Engineer: The target is a tail assembly chaperone E/41/14-like protein from Burkholderia, and the site is a mostly helical surface with adjoining loops.

Target sequence: MEGNENKPRKVQPPVISIELEDPIKVKSNGEEEVITELSLCEPTLDQIETFLKVATSKGPIKAVRALISEQSKVPEMGLGKIKAREYYRAQEYLMFFLSPQEEDDPEGNAAGSQ

Starting minibinder, 77 residues: NEEDEELAEEIWREFLRVFRKAREEGNEENIREKFREFFEEVVKKFEKRGYKLDEADKKFLLRDLEFQLFIFLRFLN

Here is the predicted structure of the unmutated complex.
Amino acid sequence: MEGNENKPRKVQPPVISIELEDPIKVKSNGEEEVITELSLCEPTLDQIETFLKVATSKGPIKAVRALISEQSKVPEMGLGKIKAREYYRAQEYLMFFLSPQEEDDPEGNAAGSQ
Amino acid sequence: NEEDEELAEEIWREFLRVFRKAREEGNEENIREKFREFFEEVVKKFEKRGYKLDEADKKFLLRDLEFQLFIFLRFLN
């Protein structure tokens, strides 16, 4: 990473917590646990490889939901109960690590990542 | 539910079919037009199954399909 002369556009922290507006109830061992946040982290290389395999076979949306579920410990069915903003914030966070390491020069080549 | 998952998988398989063919034929310059057509076909598929998609539903769908295209172009070719 230091050998690359391109500056990163935005550095994401290795761990984040996304507060849920509507807590999710998860049953574990006969006890209900209330989830108030999604805890996410920088994916490992193994997690990225698994993401790409699932994305190929089941599609990118399924792959992202599976990765969020694995990291946050919230079952995929429970993720259907979060707000769209919360989901897209999680997706955006994880996408940083899947996206190219680009500098803040988006207009030079019309190759924009937008 | 299971019907939503089956539809999502069907849409993804059709996405792959359309965009892999476009790449093989060298039609990548028309990717944006093919994507717009694909989005319209997906909306029709939902409507044919009885779904009523309001403006917010279509924005959500478009955003998800754009994400699928980004991942496809970036990682799946």

How do they meet?

Analyst: Every structure and binding outcome here comes from computation, not experiment. On the binder's third helix, Phe67, Ile71 and Phe75 cover a hydrophobic patch that includes target Phe51, Leu52, Pro60, Ile61 and Met95, while binder Phe60, Arg63 and Asp64 gather around target Tyr88. From the first helix, Trp12 lies along the target's Ala55 to Pro60 stretch, and Glu9 forms a salt bridge with target Lys58.

Engineer: The first binder mutation is p.Leu76Ile, in the end loop, where leucine rests on target Ala55. How does it affect the favourability of binding?

Analyst: Predicted favourability goes up, and this candidate becomes the incumbent, the design to build on and beat. Ile76 only grazes target Thr56, so the contacts don't explain the gain.

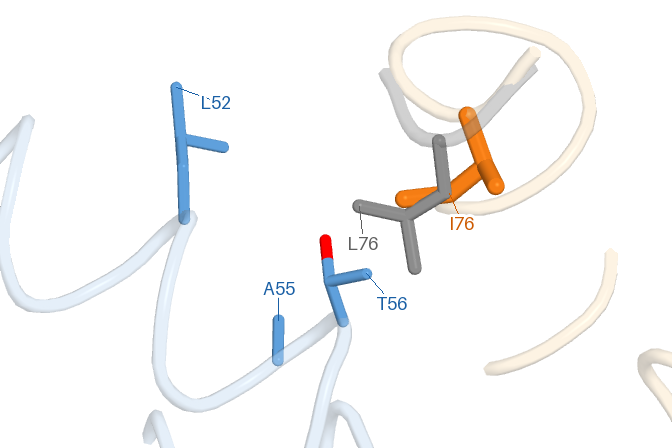
Binder p.Leu76Ile, with the old side chain gray, the new one orange, and target Leu52, Ala55 and Thr56 blue. These views use one predicted model apiece and draw its polar contacts as dashes; the text goes by what most predictions agree on, which may be fewer bonds.

Engineer: Is p.Glu5Ser/p.Arg74Tyr/p.Ile76Val likely to hurt the interaction?

Analyst: In the incumbent, first-helix Glu5 brushes target Lys62, third-helix Arg74 has no lasting contact, and Ile76 grazes target Thr56. Predicted binding stays about the same, so the incumbent remains. Ser5 hydrogen-bonds to Lys62, Val76 sits against Thr56, and Tyr74 finds no stable partner. The binder shifts, gaining other contacts but losing hydrogen bonds to target Ala55 and Tyr88, so the changes may cancel.

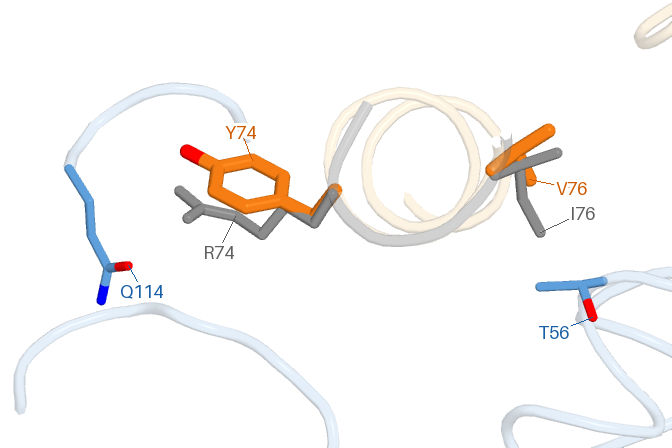
Binder p.Arg74Tyr/p.Ile76Val near target Thr56 and Gln114, with the old binder overlaid on the new pose.

Engineer: Phe70, on the binder's third helix, lightly touches target Ser99. If p.Phe70Trp were built, would it beat the incumbent?

Analyst: Probably not; it is predicted to fall short. Trp70 lies against target Ser99 and Pro100, but the binder moves. Its Phe67 trades target Ile61 for Phe51, Phe60 leaves target Ala84, and Asp64 loses its hydrogen bond to target Tyr88. In this design, fitting the larger ring seems to cost more than it brings.

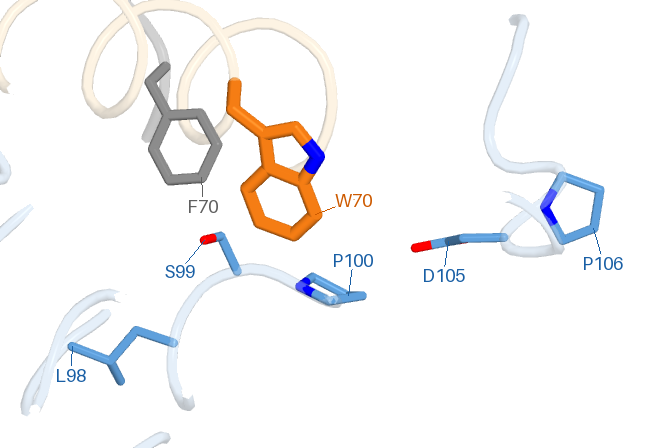
Binder p.Phe70Trp beside target Leu98, Ser99 and Pro100.

Engineer: Binder Arg20, in the first helix, just reaches target Thr56. Does p.Arg20Ile lose affinity?

Analyst: Yes, a large loss is predicted, and the candidate has no reliable placement on the target. So faint a contact doesn't explain that. Possibly the helix suffers when arginine gives way to a branched, hydrophobic side chain.

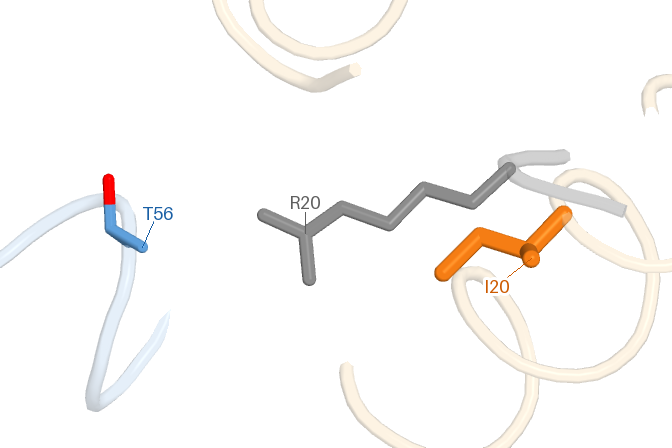
Binder p.Arg20Ile near target Thr56.

Engineer: Leu16, on the same helix, also skims target Thr56. What's p.Leu16Met likely to do to binding?

Analyst: Likely nothing, by the prediction, and the incumbent stays. Met16 skims Thr56 too, which fits an exchange of similarly sized hydrophobic residues at the edge of the interface.

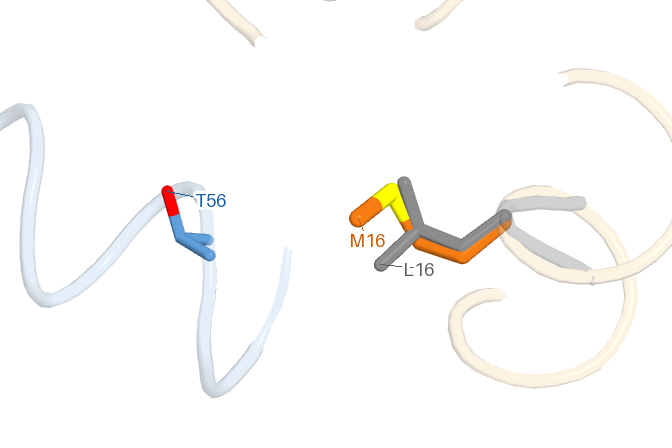
Binder p.Leu16Met beside target Thr56.

Engineer: How does p.Glu9Pro/p.Arg20Met/p.Phe60Met affect the favourability of binding?

Analyst: The incumbent's Glu9 and Arg20 lightly touch target Lys58 and Thr56 respectively, and Phe60 rests on target Ala84 and Tyr88. Computed favourability goes down sharply, with no dependable bound arrangement. Proline may disrupt the first helix, and methionine replaces both a charge and a flat ring, but their effects can't be separated.

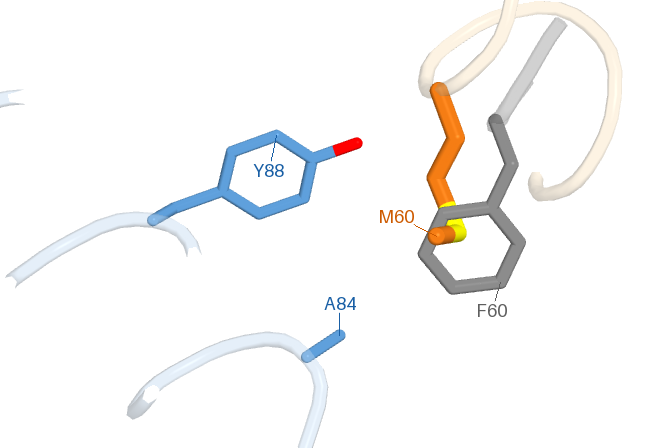
Binder p.Phe60Met with target Ala84 and Tyr88.

Engineer: Binder Phe67 nestles among target Pro60, Ile61, Val64, Gln91 and Met95. Is p.Phe67Asn likely to hurt?

Analyst: Yes, it is predicted to hurt badly, and where the binder sits becomes uncertain. A small polar amide probably can't fill this largely hydrophobic pocket, and burying it costs hydrogen bonds to water.

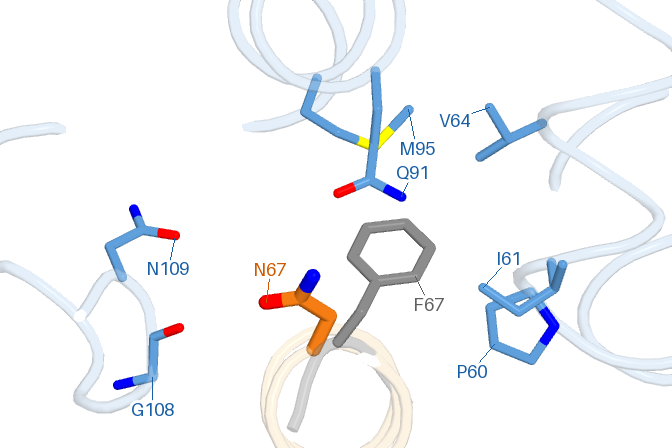
Binder p.Phe67Asn overlaid on the earlier pose, among target Pro60, Ile61, Val64, Gln91 and Met95.

Engineer: Take p.Phe67Lys/p.Phe70Leu/p.Phe75Tyr. Binder Phe67 fills that pocket, Phe70 brushes target Ser99, and Phe75 covers target Leu52 and Leu98. Would this candidate beat the incumbent?

Analyst: Probably not; it is expected to fall far short, and no trustworthy pose emerges. Lysine's charge in the hydrophobic pocket is a plausible cause, though the other two mutations may contribute.

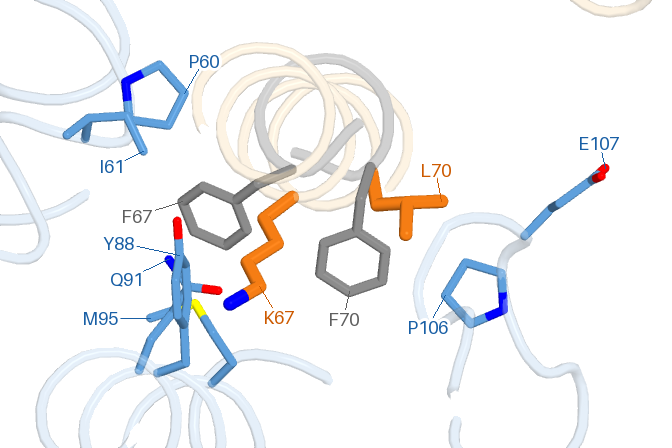
Binder p.Phe67Lys/p.Phe70Leu overlaid on the earlier pose, near target Pro60, Ile61, Tyr88 and Met95.

Engineer: Does p.Glu5Asp/p.Trp12Asp/p.Leu16Phe, all in the first helix, lose affinity?

Analyst: Binder Glu5 and Leu16 only graze target Lys62 and Thr56, but Trp12 hydrogen-bonds to the backbone of target Ala55 and Thr56 and lies across them and Lys58, Gly59 and Pro60. Yes, much of the predicted affinity is lost, along with any clear placement. Removing the broad indole ring is the likeliest reason, although this candidate doesn't isolate it.

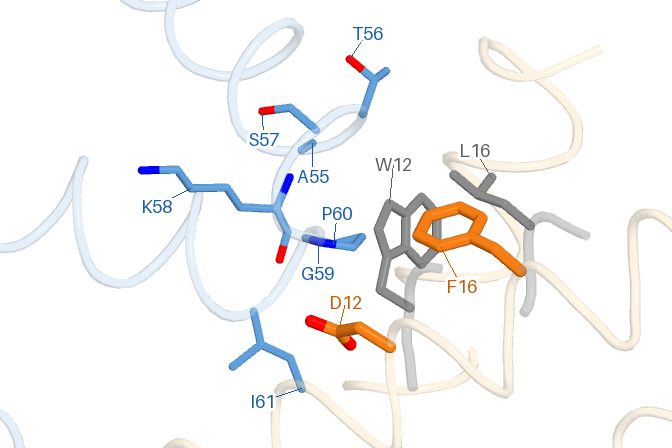
Binder p.Trp12Asp/p.Leu16Phe along target Ala55 to Ile61.

Engineer: With binder Trp12 making those same contacts, what's p.Trp12Tyr alone likely to do to binding?

Analyst: Likely diminish it, according to the prediction. Tyr12 keeps target Lys58, Gly59 and Pro60 and the bond to Ala55, but loses Thr56. The binder shifts, picking up target Ser99 and Pro100 while giving up contacts with Ala84 and Gln91 and the Tyr88 hydrogen bond. Tryptophan's larger ring and its NH apparently fit this stretch better.

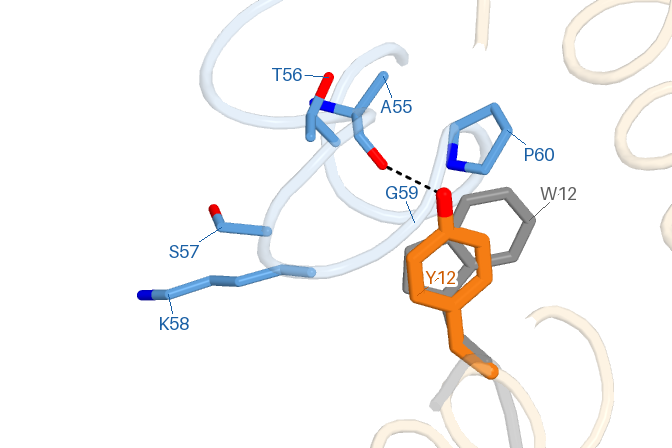
Binder p.Trp12Tyr along target Ala55 to Pro60.

Engineer: Next is p.Lys45Met/p.Gln68Asp/p.Ile71Phe. Binder Lys45, in the second helix, has no regular target partner. In the third, Gln68 meets target Pro60, and Ile71 meets target Phe51 and Pro60. How is the favourability of binding affected?

Analyst: It goes up in the prediction, making this the incumbent. Met45 has no partner either, Asp68 keeps Pro60, and Phe71 adds target Leu52 and Ala55 to the old contacts. Binder Phe75 also gains target Pro100. Fuller coverage of the hydrophobic patch by the ring could explain it, but the gain belongs to the three together.

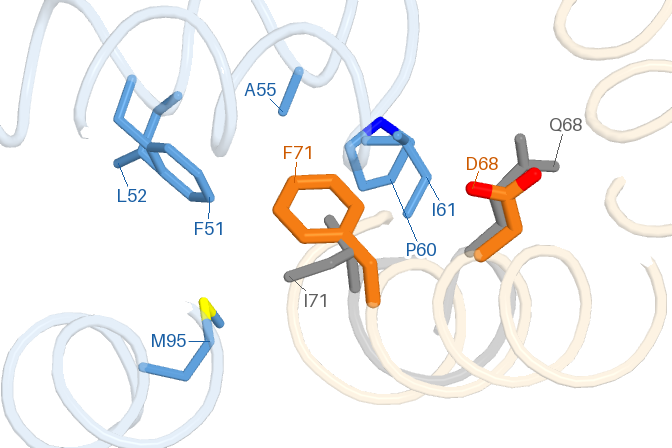
Binder p.Gln68Asp/p.Ile71Phe with target Phe51, Leu52, Ala55 and Pro60.

Engineer: Binder Ile31, in the second helix, makes no persistent target contact. Is p.Ile31Leu likely to hurt the interaction?

Analyst: No, it is predicted to help, and it is carried forward. Leu31 doesn't engage the target either, so the contacts offer no explanation. Leucine generally suits helices better and might steady the fold.

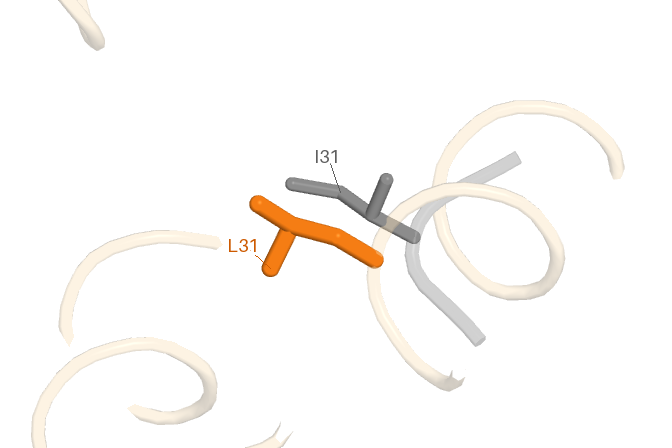
Binder p.Ile31Leu, with no target residue close enough to draw.

Engineer: Binder Glu9 now leans on target Lys58, third-helix Glu66 has no stable target contact, and Ile76 grazes target Thr56. Would p.Glu9Arg/p.Glu66Ala/p.Ile76Leu beat the incumbent?

Analyst: Probably not; modelled binding falls far short, with no settled pose. Arg9 may repel target Lys58, and Leu76 reverses an earlier gain, but losing Glu66 could matter as well.

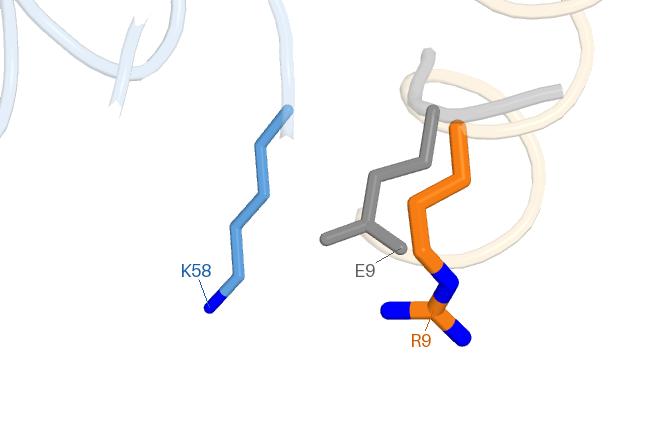
Binder p.Glu9Arg near target Lys58.

Engineer: Then take binder Glu66 alone, still without a target partner. Does p.Glu66Leu lose affinity?

Analyst: Yes, predicted affinity drops steeply. Leu66 makes no lasting contact either, and binder Phe75 loses target Ser99, which hardly accounts for so large a fall. The glutamate may support the binder's own fold or charge balance.

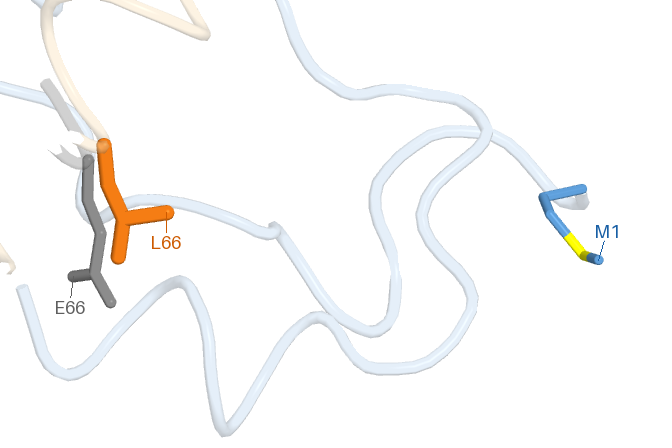
Binder p.Glu66Leu with target Met1.

Engineer: Binder Phe67 still occupies its pocket between target Pro60, Ile61, Val64, Gln91 and Met95. What's p.Phe67Gly likely to do to binding?

Analyst: The prediction is that it greatly diminishes it, leaving no convincing bound position. Glycine would empty the pocket and may loosen the helix. Like asparagine and lysine, it lacks the large nonpolar ring this spot seems to need.

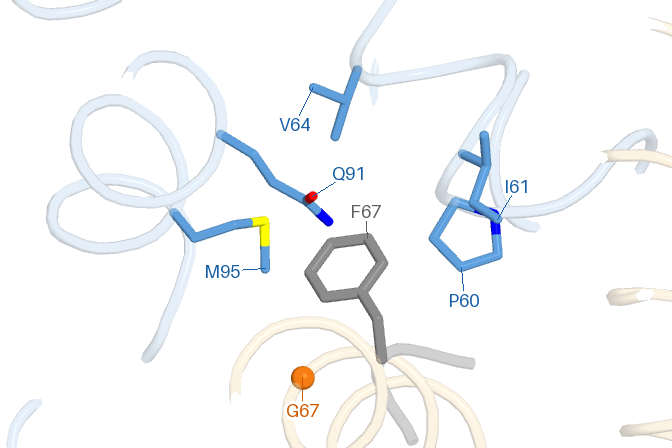
Binder p.Phe67Gly among target Pro60, Ile61, Val64, Gln91 and Met95.

Engineer: In the present incumbent, Phe70 brushes target Met95 and Ser99. How does p.Phe70Trp affect the favourability of binding here?

Analyst: Computed favourability goes up, and the mutation is kept. Trp70 settles against target Met95 and Asn109, and binder Ile76 closes onto target Thr56, though Phe75 loses target Ser99. This time the Tyr88 hydrogen bond and Phe67's contacts survive. The mutations adopted since the earlier attempt presumably let the larger ring fit without displacing the binder.

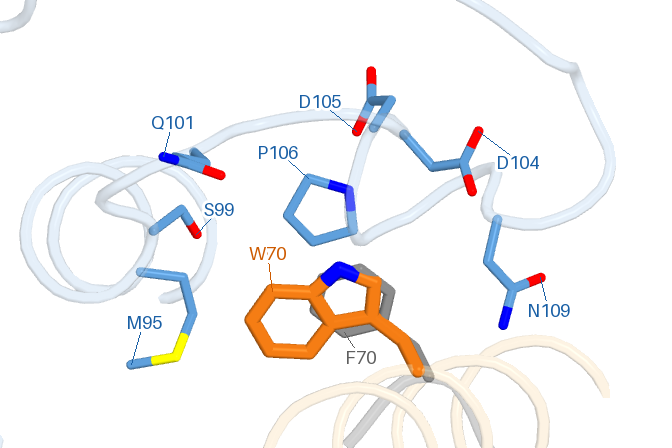
Binder p.Phe70Trp near target Met95, Ser99 and Asn109.

Engineer: Which design is best overall?

Analyst: That last candidate, which carries p.Ile31Leu/p.Lys45Met/p.Gln68Asp/p.Phe70Trp/p.Ile71Phe/p.Leu76Ile. It is predicted to bind far better than the start, with a confidently modelled interface.

Final sequence: NEEDEELAEEIWREFLRVFRKAREEGNEENLREKFREFFEEVVKMFEKRGYKLDEADKKFLLRDLEFDLWFFLRFIN

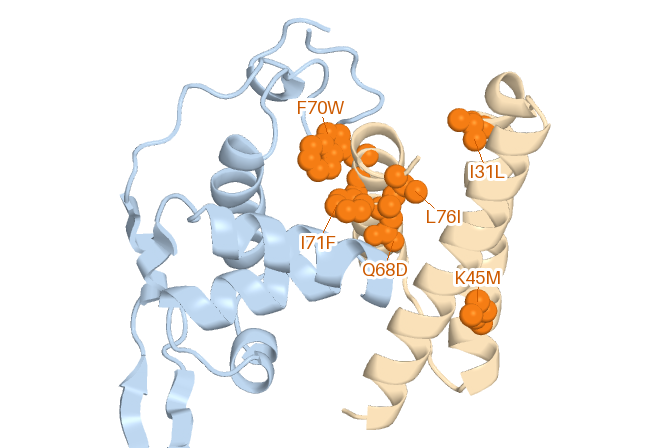
The final complex, with the target pale blue, the binder pale orange, and side chains that differ from the start as orange spheres.

Engineer: What does this target want from a binder?

Analyst: The predictions favour aromatic anchors: binder Phe67 in the pocket around target Ile61 and Met95, and binder Trp12 bonded to the backbone of target Ala55 and Thr56. The best design extends that cover with Phe71 and Phe75 around target Leu52, and with Trp70, which helps only in the later background. It also keeps Phe60, Arg63 and Asp64 around target Tyr88, and pairs Glu5 with target Lys62.

Away from the centre, the predictions prefer binder Leu31 and Ile76, and keeping Arg20 and Glu66 despite their scant contact. They disfavour small or polar residues at 67, replacing Trp12 even with tyrosine, hydrophobic swaps at 20 or 66, and extra bulk that pulls the binder off its existing contacts.